# Antibody edits against UPF0342 protein HMPREF9703_00954

An isoleucine stands out on the helical surface of UPF0342 protein HMPREF9703_00954, part of a hydrophobic patch in a site otherwise rich in glutamine and glutamate. The binder is an antibody Fv. All structures here are computed, and each effect on binding is judged by assessing the modelled interface, with nothing measured.

Target: MSVNIYDAANQLERDLRKTDQYKKLEEAFETLQKDDEAKALFDQFRLTQQTLQQKQMTGQEIGEDEAKQAQELSQKVGNNDVLSELIQAEQELGQMIEEINQIALKPIQELYQANQPKQPDLSVVPDEAENSEDN

Starting design: VH: EVQLVQSGAEVKKPGESLKISCKGSGYISTYDQIGWVRQMPGKGLEWMGIIGLEHGYTRYSPSFQGQVTISADKSITTAYLQWSSLKASDTAMYYCARLPVSGAGVLEYWGQGTLVTVSS VL: DIVMTQTPLSSPVTLGQPASISCRSSQSLLGPLGLSDLSWLQQRPGQPPRLLIYKALWRASGVPDRFSGSGAGTDFTLKISRVEAEDVGVYYCMQSYESPWTFGGGTKVEIK

Predicted starting complex, target first:
Amino acid sequence: MSVNIYDAANQLERDLRKTDQYKKLEEAFETLQKDDEAKALFDQFRLTQQTLQQKQMTGQEIGEDEAKQAQELSQKVGNNDVLSELIQAEQELGQMIEEINQIALKPIQELYQANQPKQPDLSVVPDEAENSEDN
Amino acid sequence: EVQLVQSGAEVKKPGESLKISCKGSGYISTYDQIGWVRQMPGKGLEWMGIIGLEHGYTRYSPSFQGQVTISADKSITTAYLQWSSLKASDTAMYYCARLPVSGAGVLEYWGQGTLVTVSS
Amino acid sequence: DIVMTQTPLSSPVTLGQPASISCRSSQSLLGPLGLSDLSWLQQRPGQPPRLLIYKALWRASGVPDRFSGSGAGTDFTLKISRVEAEDVGVYYCMQSYESPWTFGGGTKVEIK
């Protein structure tokens, strides 16, 4: 069988751009670009979250005032309609992408499932040498 | 509104097969996924796997791959968890949970649980 | 797999006093929008789990405001500002950043 799988992959890329989920995220980003206040709030939020992560990774202390400011900022982000739409749109698209990934993996999963060694009913767990990398 | 209703408790012997169900009612999107979670007696929560209701594709946690089968019947909005041969170590509470696309977060809706007891 | 480590394992608390539960992930849970894919669940005795906090930060619908979540990336905290009798149970963190999704080991909150 001589199938060019990348023709199907290129078609998927074209069709993805036409989905409601992709268009919703695209529109949410366009709305954000036109709202200087929401954009500034989100930039500040993202920098704050990155800074907190970096301090935790390096063992630095997070001051009480710094923590309070971060919490207040997160509340403002959660209450901002433009940012809430962006967050929801990203989550919806992410779920669709994960489902597409599962579709692509199905024939591979079926091959491994059909070719597993039979195991006794005494609950012997496969050893680590037989584990596959998880997606 | 949205409810997940699981099949009743089961008492089984080692080596028997079993299929338990999780039926959704209320609005369920075609993009929704149903996950299965195990809780062994006195222990914490463990993901077993996830299934998409529309297409039926599954993703198993590695320790459960090949140990159970997750399936769905989208026509009745129902997910299933199945063993071909039960072991005493399968004694546990099994929950299903809905994974919606909503912005409220994952796992807002849970089934009531199905207790499976496997003993000779 | 991402390992989720909760501390403490048990948190006996005097009624009306605060409680604080920590969760640490073995890698960053920070997504492309700067949100952490971390949830907090409550399991009261004999009940299924209940979502309390999503994206590390925000209360789910119907969750009292005495519950709050904080943290980013790898270190997360759930706080109960004034513990009530109905708050007795086991609390779990869970990551949904990558498959397989994993839970912390749980923290039992009880009234002393």

Binder residues carry H: or L: for the heavy or light chain, and target residues have no prefix. Numbering is sequential along each chain, following no antibody scheme.

That isoleucine is I87, and at the start it lies against L:L33, L:L35 and L:W58. Further along the target, H:R59 forms a salt bridge with E98. Each variant is made from, and compared with, the current lead, initially the starting design.

## H:S102T

What does an extra methyl group in CDR-H3 do? H:S102T leaves predicted binding about the same. The serine only grazes Q91, whereas threonine rests against E92, and elsewhere L:A72 loses contact with Q49. The exchange brings no clear benefit, and serine stays.

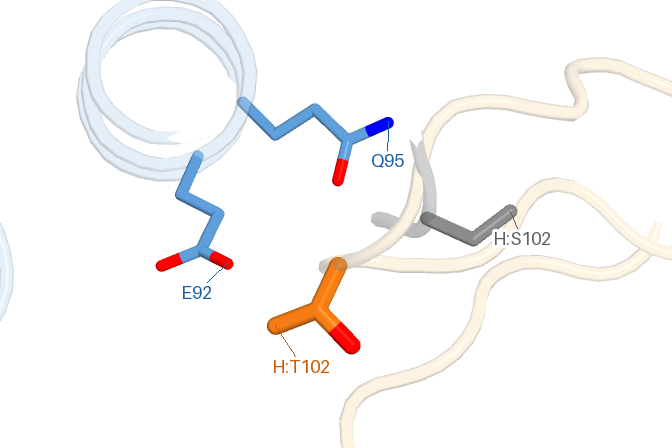
H:S102T near E92 and Q95, with the old side chain in gray, the new one in orange and target residues in blue. The close-ups each come from a single predicted structure, whose polar contacts are dashed; the text counts only contacts that most of the models share.

## H:D32Q

Does removing a negative charge from CDR-H1 matter? With H:D32Q, predicted affinity is essentially unchanged. Neither aspartate nor glutamine holds a steady contact with the target, which may be why the charge matters little. L:A72 again leaves Q49, and the edit is not kept.

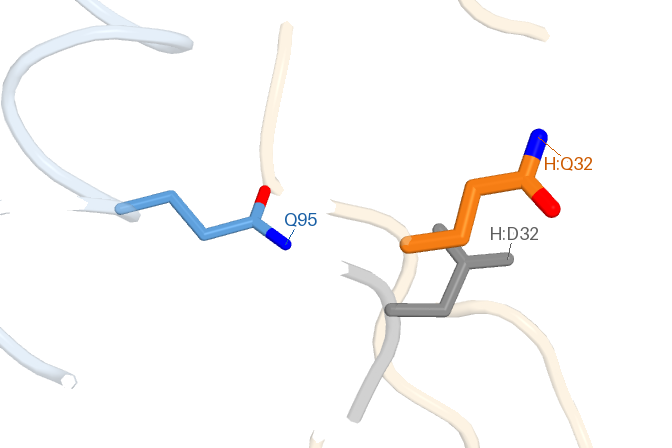
H:D32Q shown with target residue Q95.

## H:S102Q

What if the CDR-H3 serine becomes a longer amide? H:S102Q is predicted to bind more tightly and becomes the current lead. Where serine brushes Q91, glutamine lightly touches Q88 and E92. The binder shifts, bringing L:P32 against E90 while giving up the L:S28 hydrogen bond to Q53 and the contacts of H:Y57 with K106 and L:A72 with Q49.

Glutamine reaches further than serine or threonine, which may suit this polar stretch. Its contacts are faint, however, and do not explain the gain by themselves.

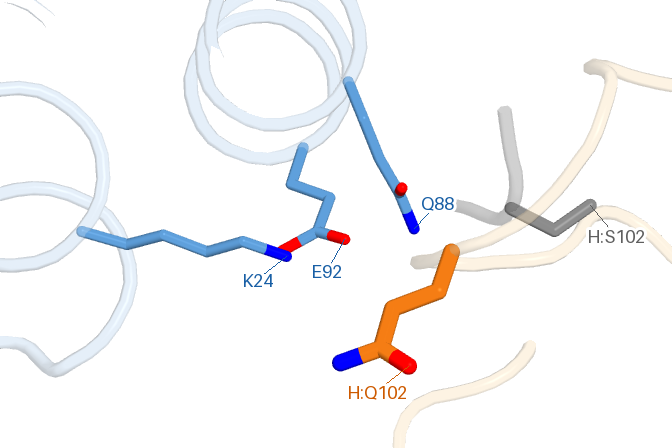
H:S102Q with target residues K24, Q88 and E92.

## L:L57S

How does a small hydroxyl side chain fare in place of a CDR-L2 leucine? L:L57S is predicted to weaken binding. Leucine lies against F45, while serine instead hydrogen-bonds to S74 and makes a backbone hydrogen bond with Q75. As the pose shifts, L:S28 and L:L30 engage Q53, and L:G69 gains a backbone hydrogen bond with Q71.

The added hydrogen bonds apparently fail to repay the lost cover on an aromatic ring, perhaps because these polar groups bond just as well to water. Leucine is retained.

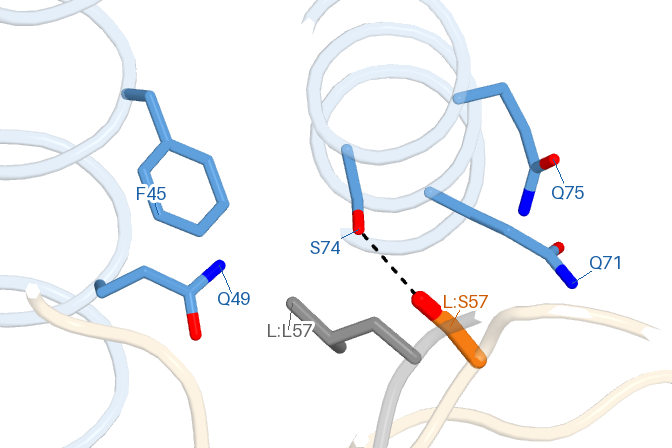
L:L57S among target residues F45, Q49, Q71, S74 and Q75.

## H:G103E

What happens when a CDR-H3 glycine acquires an acidic side chain? Predicted affinity decreases with H:G103E. Glutamate makes fuller contact with Q88 than glycine does, but H:V101 comes away from E92. The loop may need glycine's compactness and flexibility, or an added acid may be unwelcome on this glutamate-rich surface. The current lead keeps glycine.

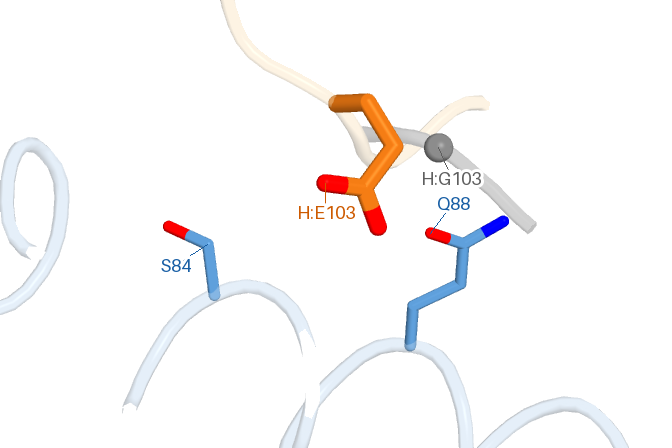
H:G103E near S84 and Q88, with the old binder laid onto the new pose.

## L:L33D

What follows from placing aspartate in CDR-L1? L:L33D is predicted to bind far more weakly and is dropped. In the current lead, the leucine nestles against L86, I87 and E90. The variant cannot be placed reliably on the target, so its contacts are unknown. A likely cause is the cost of stripping water from a charge beside hydrophobic side chains, compounded by repulsion from E90.

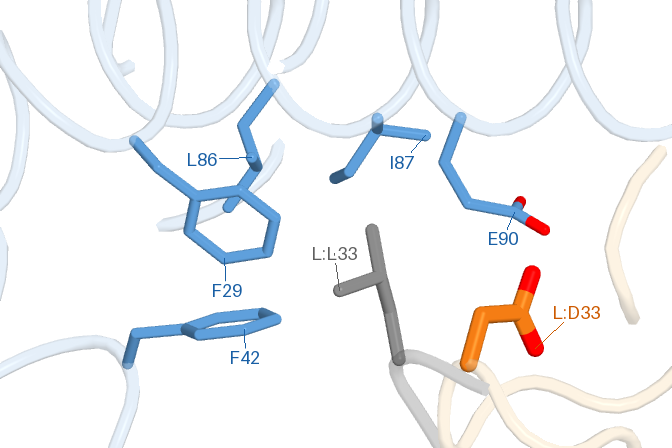
The L:L33D variant laid onto the earlier design's pose, with F29, F42, L86, I87 and E90.

## H:Y57V

How does trading a CDR-H2 aromatic ring for a small branched side chain turn out? Predicted binding is stronger with H:Y57V, which joins H:S102Q in the current lead. Tyrosine contacts I103, whereas valine sits against both I103 and E99. The pose adjusts, and L:S28 regains its hydrogen bond to Q53.

A compact hydrophobic group may let the binder settle more favorably while still covering I103. The effects of a heavy-chain edit can thus extend to the light chain.

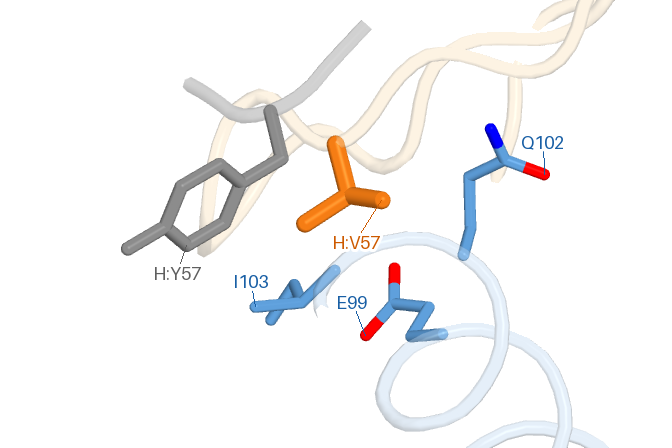
H:Y57V with target residues E99, Q102 and I103.

## H:A104R

What does a long, positive side chain do in CDR-H3? H:A104R performs about as well as the current lead in silico. Alanine skims Q91, and arginine only skims G78 and S84. In the shifted pose, Q95 gains a backbone hydrogen bond with H:Y31 and a contact with H:Q33. These additions yield no clear advantage, so alanine remains.

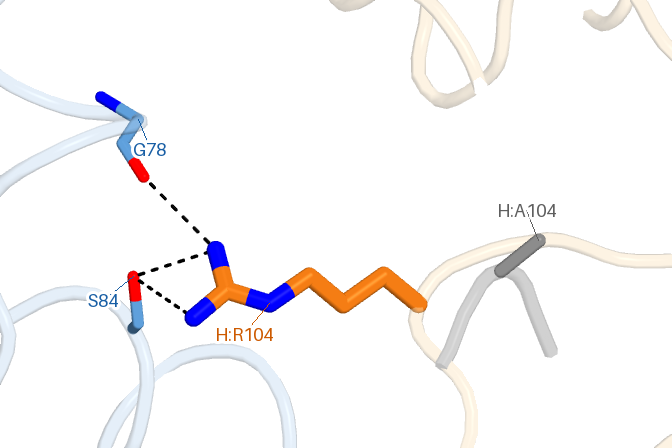
H:A104R with target residues G78 and S84.

## H:P100D

Does replacing the CDR-H3 proline with aspartate make a difference? Predicted affinity holds roughly steady with H:P100D. Proline has only glancing contact with Q91 and Q95, and aspartate has no lasting partner on the target. Hydrogen bonds appear from L:K55 to Q91 and from L:S99 to E98, and the contacts do not explain why these bring no gain. The edit is set aside.

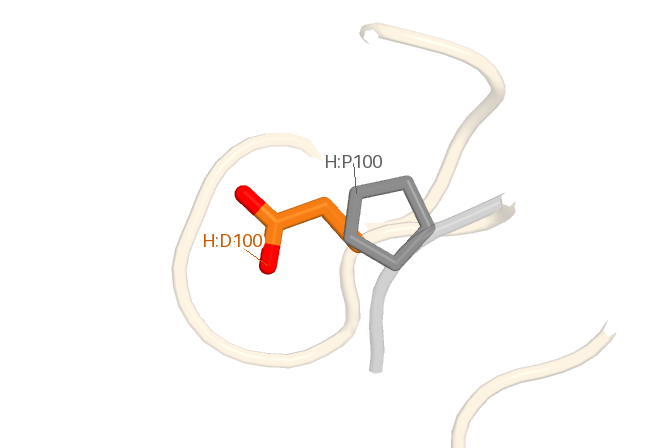
H:P100D, with no target residue close enough to be drawn.

## L:L33E

How does glutamate, one carbon longer than aspartate, behave in CDR-L1? L:L33E underperforms badly in silico. The leucine it replaces fits against F42, L86, I87 and E90, and no trustworthy pose emerges for the variant. Since both acids fare so poorly, the trouble is probably negative charge in a largely hydrophobic pocket, more than side-chain length. Leucine stays.

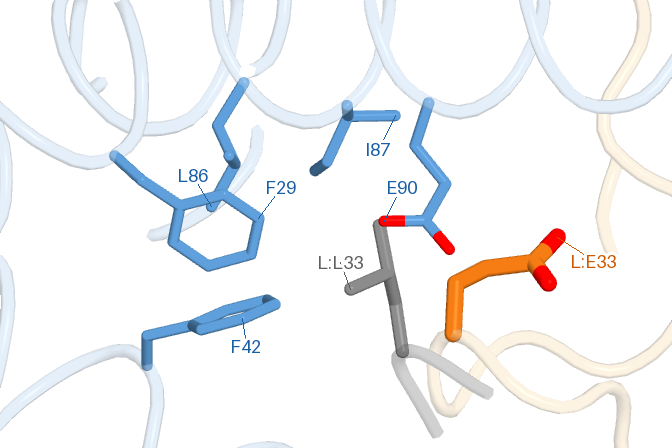
L:L33E with target residues F29, F42, L86, I87 and E90.

## L:L30M

What comes of swapping another CDR-L1 leucine for methionine? L:L30M is predicted to strengthen binding and is carried forward with H:S102Q + H:Y57V. Leucine scarcely reaches Q53, while methionine lies against both Q49 and Q53. Its longer, unbranched chain plausibly follows the surface of these glutamines better. Even polar residues offer methylene groups for a nonpolar neighbor to rest on.

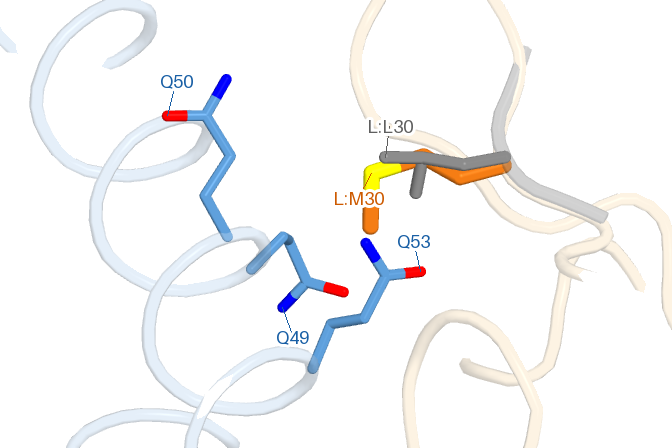
L:L30M with target residues Q49, Q50 and Q53.

## H:A104R with L:M30 present

Does arginine behave differently now that the light chain has changed? H:A104R again makes little difference to predicted binding. In place of alanine's slight touch on Q91, arginine now settles against S84, but H:Q102 loses its contact with Q88. The gain and loss may cancel, and the current lead is unchanged.

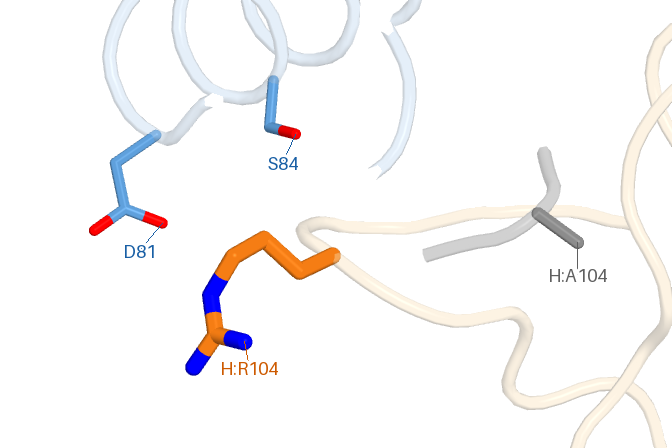
H:A104R near D81 and S84, with the old binder laid onto the new pose.

## H:V57E

What if the valine introduced into CDR-H2 becomes glutamate? Predicted affinity decreases sharply with H:V57E. Valine contacts E99 and I103, but glutamate keeps only I103. The binder shifts, and H:Q33 forms a hydrogen bond to E99.

Repulsion from E99 and a poor match to nonpolar I103 are plausible causes. Taken with tyrosine, the result suggests a preference for a small, uncharged side chain, and valine is kept.

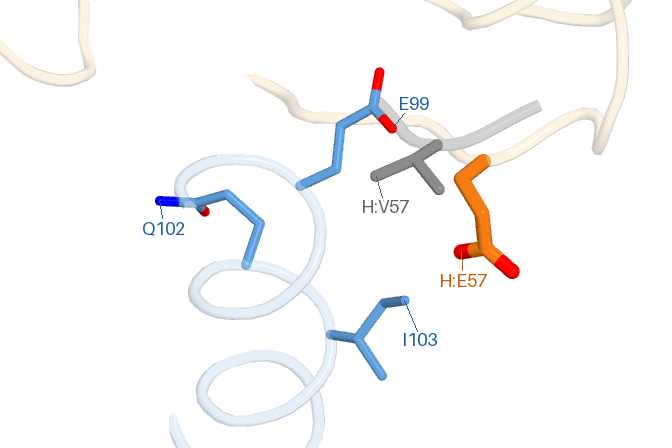
H:V57E with target residues E99, Q102 and I103.

## H:T58D

What does an acid do one position further along? H:T58D is predicted to bind about as tightly as the current lead. Threonine brushes Q102, aspartate brushes K106, and H:R59 gains a salt bridge with E99. The position seems peripheral enough to tolerate a charge, though the contacts leave unclear why the new bridge does not help. The edit is not adopted.

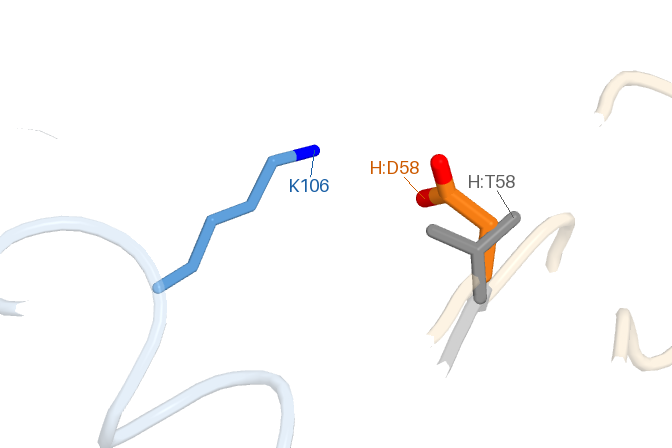
H:T58D with target residue K106.

## H:Y57V + H:S102Q + L:L30M

The best design overall combines these edits. It is predicted to bind far more tightly than the start, and its interface is modelled with confidence.

Final design: VH: EVQLVQSGAEVKKPGESLKISCKGSGYISTYDQIGWVRQMPGKGLEWMGIIGLEHGVTRYSPSFQGQVTISADKSITTAYLQWSSLKASDTAMYYCARLPVQGAGVLEYWGQGTLVTVSS VL: DIVMTQTPLSSPVTLGQPASISCRSSQSLMGPLGLSDLSWLQQRPGQPPRLLIYKALWRASGVPDRFSGSGAGTDFTLKISRVEAEDVGVYYCMQSYESPWTFGGGTKVEIK

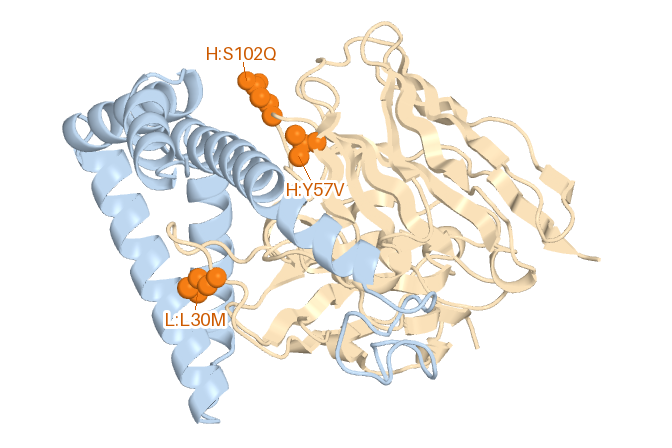
The whole final complex, with the target in pale blue, the binder in pale orange and the side chains that differ from the start as orange spheres.

## What this target wants from a binder

The predictions favor hydrophobic cover from the light chain. L:L33 meets F42, L86, I87 and E90, and L:L57 covers F45 and S74, with leucine preferred over the replacements tried at both. L:L35 and L:W58 also surround I87, though no variant tests them. Nearby, flexible L:M30 suits Q49 and Q53, while L:S28 and L:D75 supply hydrogen bonds with Q53 and Q56 respectively.

On the heavy chain, they favor compact, nonpolar H:V57 against E99 and I103, beside the salt bridge from H:R59 to E98. CDR-H3 meets the polar surface with hydrogen bonds. In the final model, the long, neutral H:Q102 bonds to E92, while H:V101 makes a backbone bond with Q88 and H:G103 does so with Q88 and Q91.

The predictions argue most strongly against acids in place of L:L33 or H:V57, and also against glutamate at H:G103 and serine at L:L57. Changing the charge at the loosely engaged H:D32, H:T58, H:P100 or H:A104 offers little. Extra hydrogen bonds or salt bridges do not reliably raise predicted affinity here, so the models favor preserving the hydrophobic contacts and refining the fit around them.